At the centre of this site is an isoleucine, a greasy side chain exposed in a loop of the target, and four separate residues of the starting binder reach it. The target is a DUF1311 domain-containing protein from Enterobacterales, and the chain used here may be only one domain of it. The binder is a nanobody, and both chains are numbered sequentially as shown.

Target sequence: MNHTKIVPSLFVFIPFVLHASNPCSDIKLSAQVFLCSKVTFEHSDSELNNTYKNLLSTVRKEYSTQPDLAVEYIEKIKSSQRAWLNFRDANCAVYSFQIDEKSQAYDTAMYSCKNDMTRERIEGLKDILAQ

Starting nanobody: QVKLQESGGGLVQPGGSLRLSCASSVPVSRLYYVGWYRQAPGKQRELVAGIFRGSTITYADSVKGRFTISRDDAKNTVFLQMNSLTTEDTAVYYCNAFHLVGNDLVSYWGQGTQVTVSS

Predicted complex (target, then binder):
């Protein structure tokens, strides 16, 4: 008689522990400058997206009794953001033009430039929010 | 090719303050990273504080809340403001920077400045 019950293998789901490994600390090598530039940009890009979503949400709330104005305002904000994103990427390519695109230094320069522009844009979106 | 010149070290009493300067032969706005490091006698060199081009700042745990790194593009200088100094802060302090040269980020070091905290 075969026992029909196979005990499920012990899959211990080890929770993902986000340990604070700071890639921006104790810089000794250019690869660490690259990694810090990358994660710094990823953070500012995430903050940009959150600020943008908050702006759209705020407009929907504040214009809830004027839905046609809310739609028009939101469409202008969306159009502005799309244009700005395209400008950010193109502008940073201009500033990095003389660096070999295959090099790690190119990626470092691109992340650094995009981070600078992204932080400035976050403040711009917050200014819209503060109206 | 990049020359870094530290200044502002000296003798100070515990609880006192000093401001270190790192002057650069190239605009500090073009440096992708500037770090302050220190080395006490018989110890390995350790990070004190760093500032990235995008203004991301990091500190060693031992100096958080007491030291402040800043960059002044108009003065072409990176500063380390050191407050509430203790004898444990006694060391030679070095400035380090990464600068783009061709297709590479290249590391440069200053000569160091002595900080001595004693009663």
């Amino acid at each position: 008689m075969n026992h029909t019950k196979i005990v499920p293998s012990l899959f211990v789901f080890i929770p993902f522990v986000l340990h604070a490994s700071n890639p921006c600390s104790d810089i000794k090598l250019s690869a660490q400058v690259f990694l810090c530039s990358k994660v710094t940009f990823e953070h500012s890009d995430s903050e940009l997206n959150n600020t943008y979503k908050n702006l759209l949400s705020t407009v929907r709330k504040e214009y809830s009794t004027q839905p046609d104005l809310a739609v028009e305002y939101i469409e202008k904000i969306k159009s502005s953001q799309r244009a700005w994103l395209n400008f950010r990427d193109a502008n940073c390519a201009v500033y990095s033009f003389q660096i070999d695109e295959k090099s790690q230094a190119y990626d470092t320069a691109m992340y650094s430039c995009k981070n600078d522009m992204t932080r400035e844009r976050i403040e711009g979106l917050k200014d819209i929010l503060a109206q | 090719q990049v020359k870094l010149q530290e200044s502002g070290g000296g003798l100070v009493q515990p609880g006192g303050s000093l401001r270190l300067s790192c002057a650069s032969s190239v605009p500090v706005s073009r440096l992708y990273y500037v770090g302050w490091y220190r080395q006490a006698p018989g110890k390995q060199r350790e990070l004190v504080a760093g500032i990235f081009r995008g203004s991301t700042i990091t500190y060693a745990d031992s100096v958080k809340g007491r030291f402040t790194i800043s960059r002044d593009d108009a003065k072409n200088t990176v500063f380390l403001q050191m407050n509430s100094l203790t004898t444990e802060d006694t060391a030679v302090y070095y400035c380090n920077a990464f600068h783009l040269v061709g297709n590479d980020l290249v590391s440069y070091w200053g000569q160091g400045t002595q900080v001595t905290v004693s009663s």

The isoleucine is I27. In the starting model, the binder's Y33 (CDR1), F52 (CDR2) and F98 (CDR3) pack against it, while the side chain of framework Y37 hydrogen-bonds to its backbone. Around it, Y32 lies on the helix residues T108, A109 and S112, L100 meets I99, N103 holds D100, and L105 covers V33 and T108. Everything reported here is computed: a model supplies the structures and also decides how each mutant fares, and no assay is involved. Each mutant is built on the running best, which at first is the starting nanobody.

For the mutant Y32L + N103L, binding is predicted to deteriorate sharply relative to the running best. Y32 in CDR1 packs on T108, A109 and S112; N103 in CDR3 packs on D100 and hydrogen-bonds to its backbone through its side chain. The mutant yields no reliable pose, so its new contacts cannot be read. Leucine cannot replace the hydrogen bond of N103, which may contribute, but the two mutations are not separated. The running best stays.

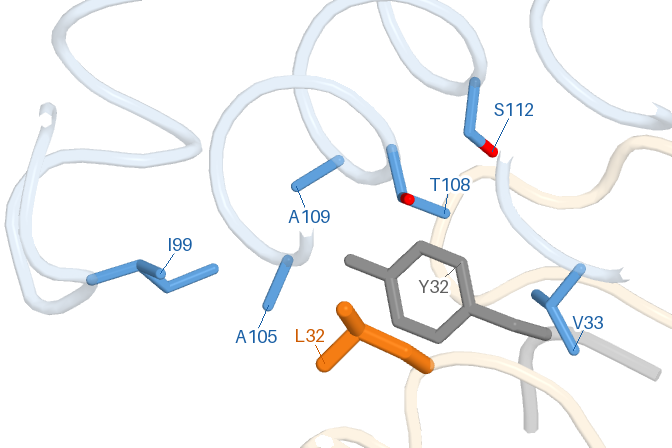
Y32L beside target residues V33, I99, A105, T108, A109 and S112, with the old side chain in gray, the new one in orange and the target in blue. The close-ups each come from a single predicted structure, whose polar contacts are dashed; a bond that most other predictions lack is treated as absent in the text.

With Y33F + L105I, the overall complex is predicted to be about as tightly bound as before. F33 still packs on I27 without the tyrosine hydroxyl. In CDR3, L105 covers V33 and T108, whereas I105 touches S30, A105 and T108. Both changes keep the side chains hydrophobic or aromatic, which probably explains the small effect. The mutant is not carried forward.

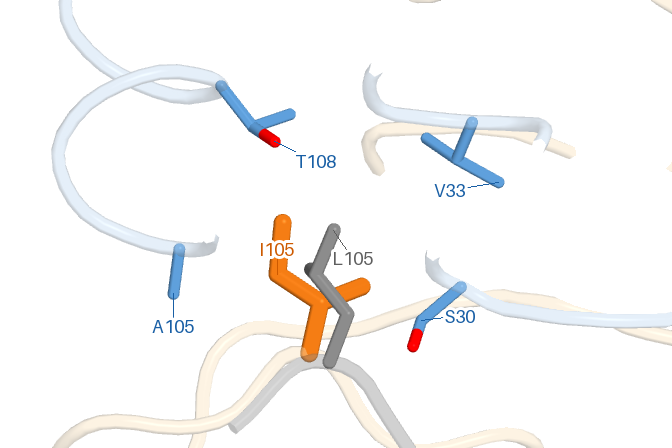
L105I in CDR3, near target residues S30, V33, A105 and T108.

Put simply, L100F is predicted to make this binder stick to the target far less tightly. L100, in CDR3, packs on the target's I99. Phenylalanine is also hydrophobic but bulkier, and the model finds no dependable placement for it. A plausible reading is that the space beside I99 suits leucine better than a ring. Since this mutation stands alone, the loss belongs to it, and the running best is unchanged.

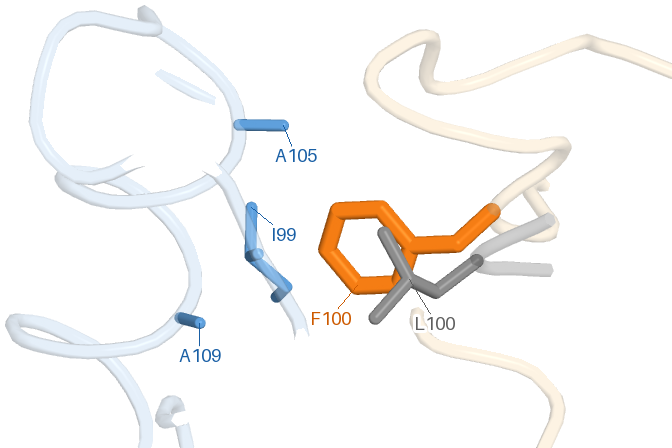
L100F in CDR3, near target residues I99, A105 and A109.

In the model, T58V + F98L appears to compromise binding severely. T58, in CDR2, packs on C24 and S25; F98, in CDR3, spreads over I27, L29, S30 and V33. Valine removes a hydroxyl and leucine removes an aromatic ring. The smaller side chain at 98 may cover the greasy patch less well, but the pose is too uncertain to show this, and either mutation could be responsible. Neither is kept.

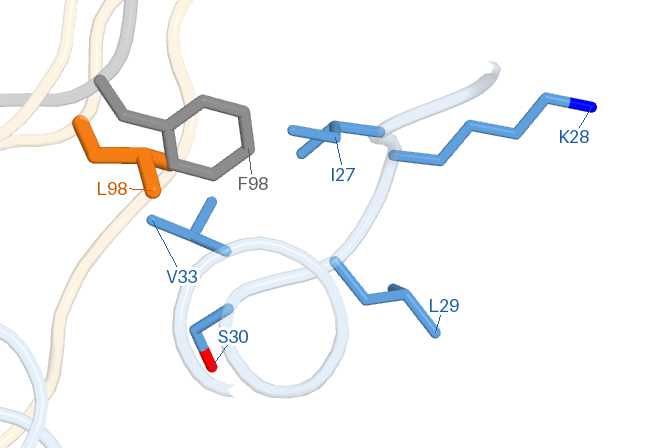
F98L in CDR3, near target residues I27, K28, L29, S30 and V33.

The Y32M + T56E + F98Q mutant is expected to bind the target far less tightly than the running best. Before the change, Y32 packs on T108, A109 and S112, T56 in CDR2 on C24, and F98 on the I27 patch. Afterwards the binder has no trustworthy position. Polar glutamine is a poor chemical match for the hydrophobic surface under F98, a likely contributor, though three simultaneous mutations leave the blame shared. The running best stays.

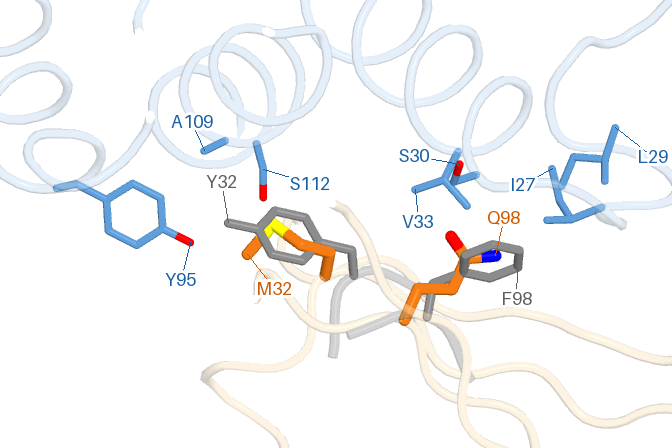
F98Q and Y32M, near target residues I27, L29, S30, V33, Y95, A109 and S112.

For Y33N + F52Y + R53S, binding is predicted to deteriorate relative to the running best. N33 touches I27 and V33, but Y52 keeps only C24 and C36 of the contacts F52 made, losing I27 and V33. R53, which merely grazes S112 and D116, becomes a serine that packs on T40 and hydrogen-bonds to N115 through its own backbone. T56 gains T40, while L47 loses D26. The added polarity may suit the greasy I27 region poorly; which mutation matters most is unclear. None is kept.

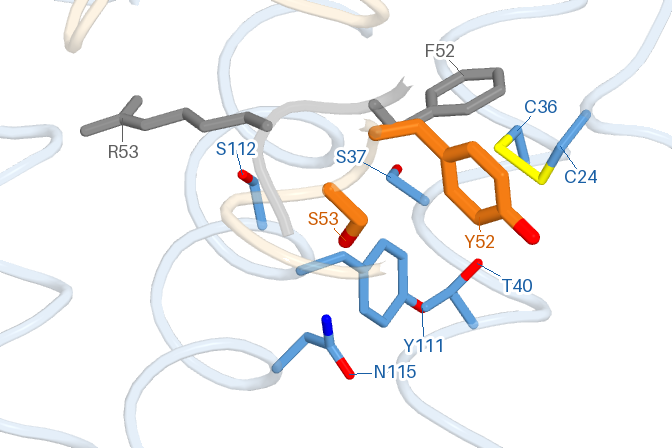
F52Y and R53S in CDR2, near target residues C24, C36, S37, T40, Y111, S112 and N115.

With R53K + G102L + D104L, the overall complex is predicted to be more loosely bound. K53 forms a salt bridge with D116, where R53 makes only slight contact. In CDR3, L102 still grazes I99 and L104 still grazes A105, just as G102 and D104 do. The listed contacts therefore do not explain the loss, and the three mutations cannot be told apart. The running best remains in place.

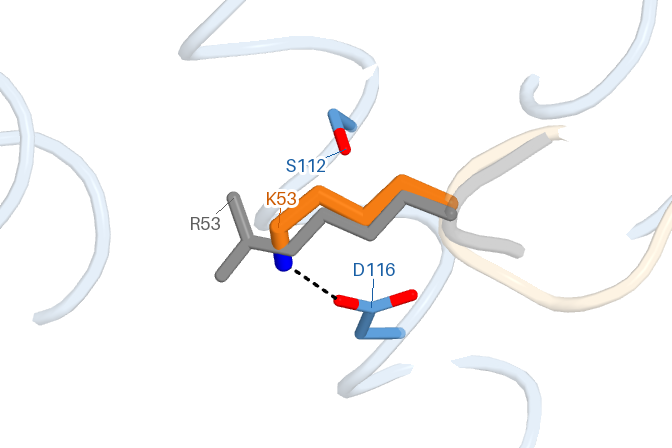
R53K in CDR2, near target residues S112 and D116, with the old binder laid onto the new pose.

Put simply, F98Y is predicted to let this binder stick to the target about as before. Y98 keeps the packing of F98 on I27, L29, S30 and V33, and its side chain adds hydrogen bonds to the backbone of K28 and L29. Y33 also picks up V33. Keeping the aromatic ring probably preserves the fit, yet the extra hydrogen bonds bring no clear predicted gain. F98 stays in the running best.

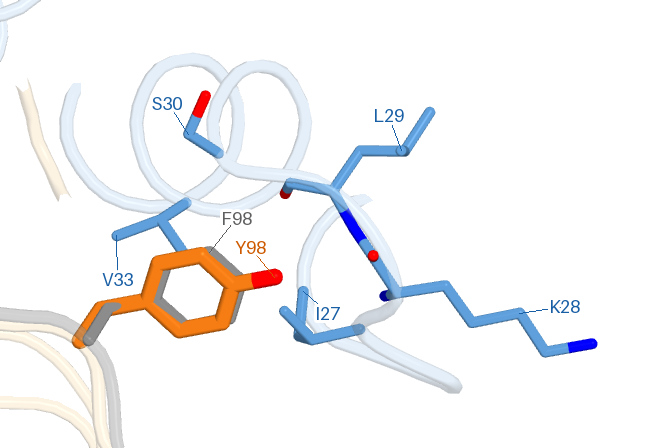
F98Y in CDR3, near target residues I27, K28, L29, S30 and V33.

In the model, T58S + N96L + N103K appears to compromise binding severely. T58 packs on C24 and S25, N96 in CDR3 has no steady partner, and N103 holds the backbone of D100. No pose of the mutant can be trusted. Lysine brings a positive charge near the acidic D100, but any attraction evidently does not rescue the mutant. The three effects remain entangled, and none of the mutations is kept.

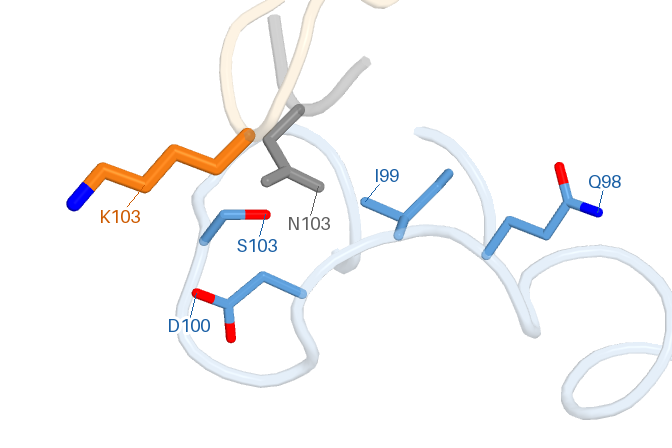
N103K in CDR3, near target residues Q98, I99, D100 and S103.

The G102P + N103V + L105F mutant is expected to bind the target far less tightly than the running best. All three positions lie in CDR3: G102 grazes I99, N103 hydrogen-bonds to D100, and L105 packs on V33 and T108. The new arrangement is unresolved. Proline stiffens a backbone where glycine leaves it free, and valine cannot make the hydrogen bond of N103; either could contribute. The running best stays.

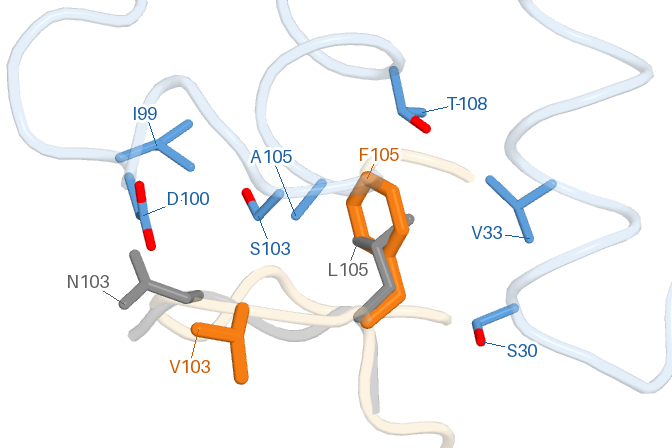
L105F and N103V in CDR3, near target residues S30, V33, I99, D100, S103, A105 and T108.

For F98M + G102F, binding is predicted to deteriorate sharply relative to the running best. Methionine is hydrophobic but has no ring to lay over I27, L29, S30 and V33, while F102 puts a bulky group where glycine only brushes I99. Losing the ring at 98 may matter, but the pose is unreliable and the pair is not separated. Neither mutation is carried forward.

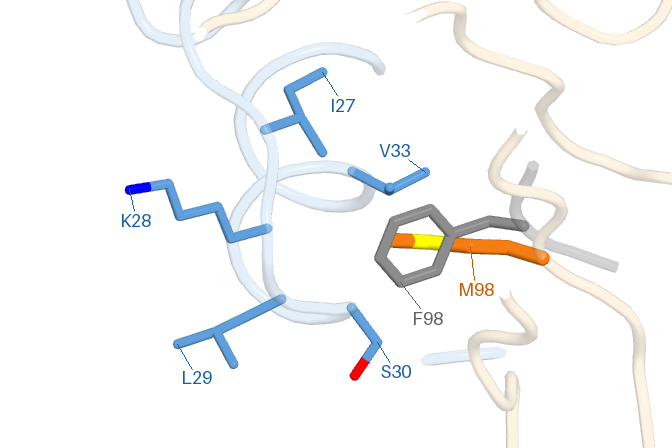
F98M in CDR3, near target residues I27, K28, L29, S30 and V33.

With G54Y, the overall complex is predicted to be more tightly bound. G54, in CDR2, has no side chain and only skims N115, D116 and R119. Y54 packs on S37, T40 and S112, and its side chain hydrogen-bonds to the backbone of S37. The new contacts plausibly account for the gain, which belongs to this mutation alone. G54Y is kept, and the mutant becomes the running best.

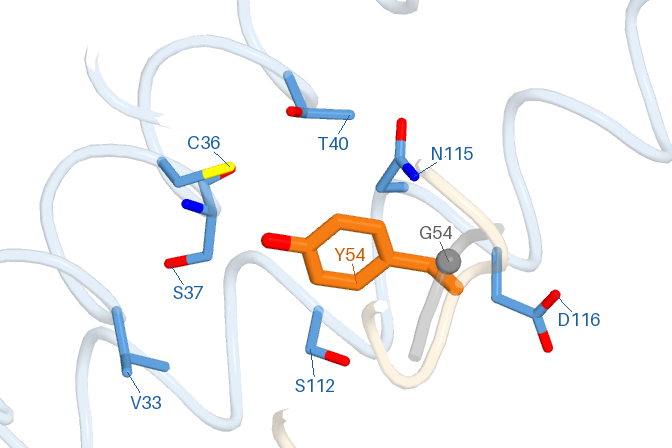
G54Y in CDR2, near target residues V33, C36, S37, T40, S112, N115 and D116.

Put simply, Y54R is predicted to let this binder stick to the target about as before. R54 gives up the contacts of Y54 with S37, T40 and S112 and finds no steady partner. Its neighbours shift instead: F52 gains S37 but loses C24 and I27, while R53 hydrogen-bonds to S112 and forms a salt bridge with D116. These gains may offset the losses. Y54 is retained.

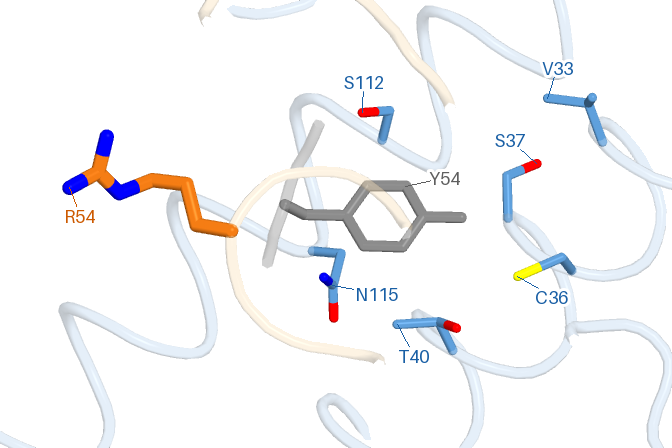
Y54R in CDR2, near target residues V33, C36, S37, T40, S112 and N115.

In the model, N103T appears to compromise binding severely. N103 packs on D100 and hydrogen-bonds to its backbone. Threonine is also polar but lacks the amide group, and the model cannot place the mutant with confidence. The amide is probably what this position needs. Here the mutation stands alone, so the loss can be assigned to it. The running best keeps N103.

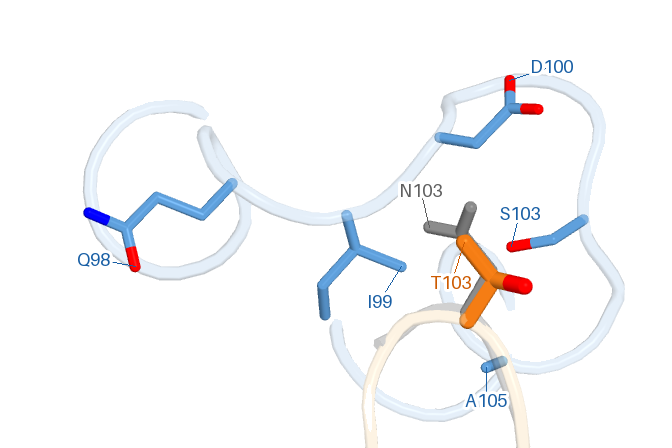
N103T in CDR3, near target residues Q98, I99, D100, S103 and A105.

The Y54F + F98L + L105V mutant is expected to bind the target far less tightly than the running best. F54 lacks the hydroxyl with which Y54 can hydrogen-bond to S37, L98 lacks the ring that covers the I27 patch, and V105 is shorter than the leucine resting on S30 and V33. Reduced reach is a possible cause, but no firm pose supports it and the shares are unknown. All three mutations are dropped.

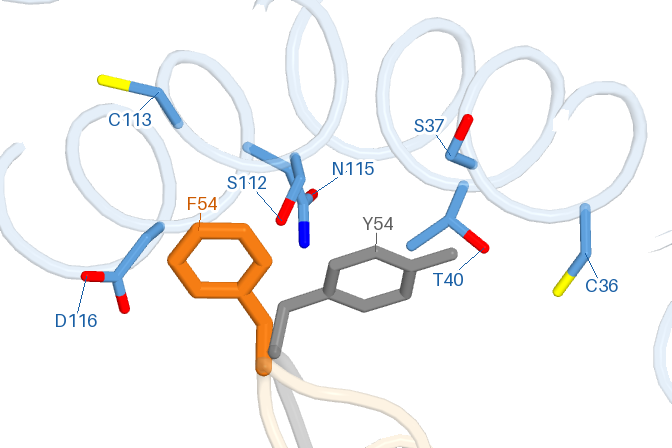
Y54F in CDR2, near target residues C36, S37, T40, S112, C113, N115 and D116, with the mutant laid onto the earlier design's pose.

For Y32L + Y54R, binding is predicted to improve relative to the running best. L32 only lightly touches V33, Y95, T108 and S112, and R54 has no steady contact. F52 moves off C24 and I27 onto S37, T40 and S112, and T58 no longer packs on C24. Y54R alone is roughly neutral, so the gain points to Y32L or to the pairing; the smaller leucine may let CDR2 settle differently. Both mutations are carried forward.

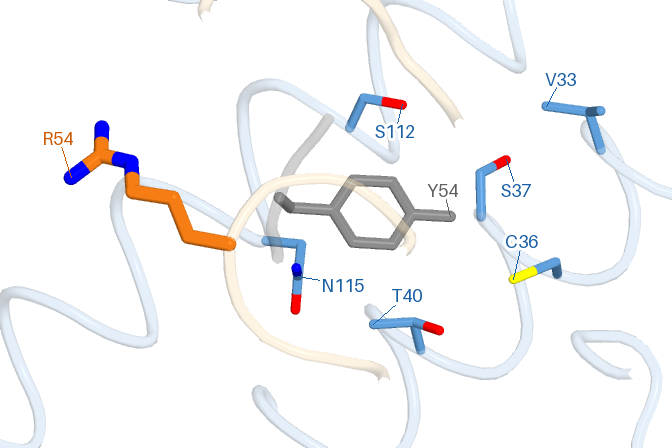
Y54R in CDR2, near target residues V33, C36, S37, T40, S112 and N115.

With Y33F + F52L + T58N, the overall complex is predicted to be more tightly bound. F33 packs on I27 and V33. L52 keeps C36, S37 and S112 but drops T40. N58 hydrogen-bonds to N22 and packs on C24 and S25, where T58 bonded to the backbone of C24. R53 gains Y95 and C113, and the backbone of R54 bonds to D116; T56 loses C24 and L100 loses A109. The polar N58 seems well matched to N22, but credit is shared. All three are kept in the new running best.

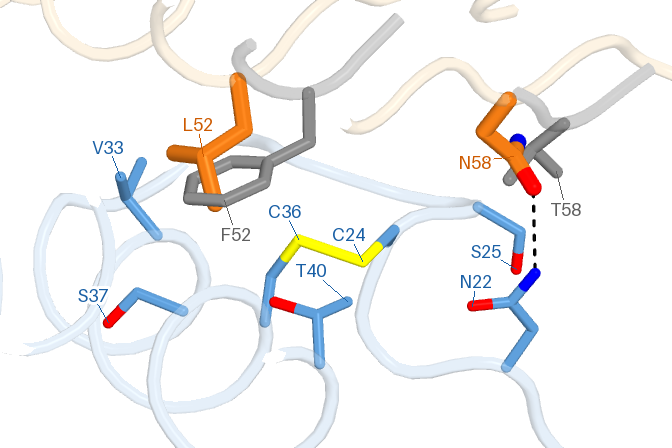
F52L and T58N in CDR2, near target residues N22, C24, S25, V33, C36, S37 and T40.

Put simply, D104N + L105P is predicted to make this binder stick to the target far less tightly. N104 loses the slight contact of D104 with A105. P105 packs on S30 and A105 rather than S30 and V33, although L32 now reaches V33. These modest shifts do not explain so large a loss; the rigidity of proline may strain CDR3. The mutations are not separated, and neither is kept.

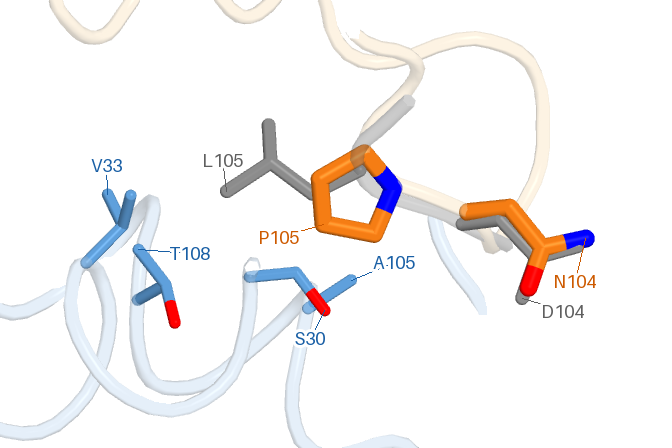
L105P and D104N in CDR3, near target residues S30, V33, A105 and T108.

The best design overall is therefore the one carrying Y32L, Y33F, F52L, G54R and T58N relative to the start. It is predicted to bind far better than the starting nanobody, with moderate confidence in its modelled interface.

Best design: QVKLQESGGGLVQPGGSLRLSCASSVPVSRLLFVGWYRQAPGKQRELVAGILRRSTINYADSVKGRFTISRDDAKNTVFLQMNSLTTEDTAVYYCNAFHLVGNDLVSYWGQGTQVTVSS

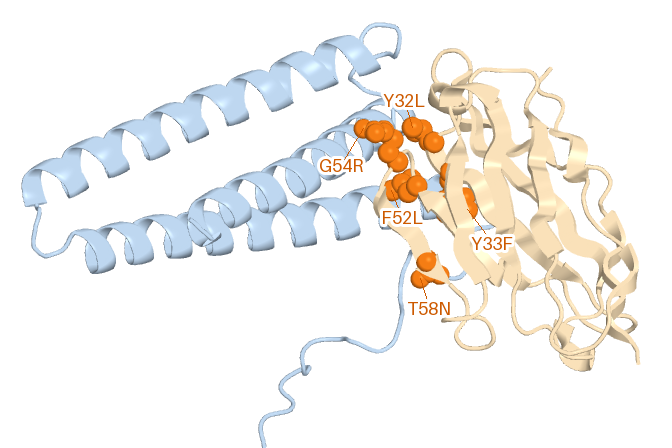
The whole complex, target in pale blue and binder in pale orange, with the side chains that differ from the start as orange spheres.

For this target, the predictions favor a CDR3 that stays largely as it began. Position 98 wants an aromatic ring over I27, L29, S30 and V33: phenylalanine and tyrosine serve about equally, while leucine, methionine and glutamine appear only in failing mutants, always with other changes. Position 103 wants asparagine at D100, since threonine alone is costly and leucine, lysine and valine fare no better in combination. Position 100 wants leucine against I99, not phenylalanine. At 105, leucine is the safe choice and isoleucine seems tolerable; phenylalanine, valine and proline are doubtful, though never tested alone.

CDR1 and CDR2 offer more room for change. Phenylalanine or tyrosine suits position 33 near I27 and V33, and leucine works at 32 in the improved background. At 52, leucine or phenylalanine fits beside C36 and S37, while tyrosine is less certain. Arginine at 53 is worth keeping for its salt bridge with D116; lysine and serine occur only in weaker mutants. Position 54 gains from tyrosine over glycine, and arginine does about as well as tyrosine. Asparagine at 58 is favored for its bond to N22, though its share of the gain is unproven. Glutamate at 56 is best avoided, with the same caution.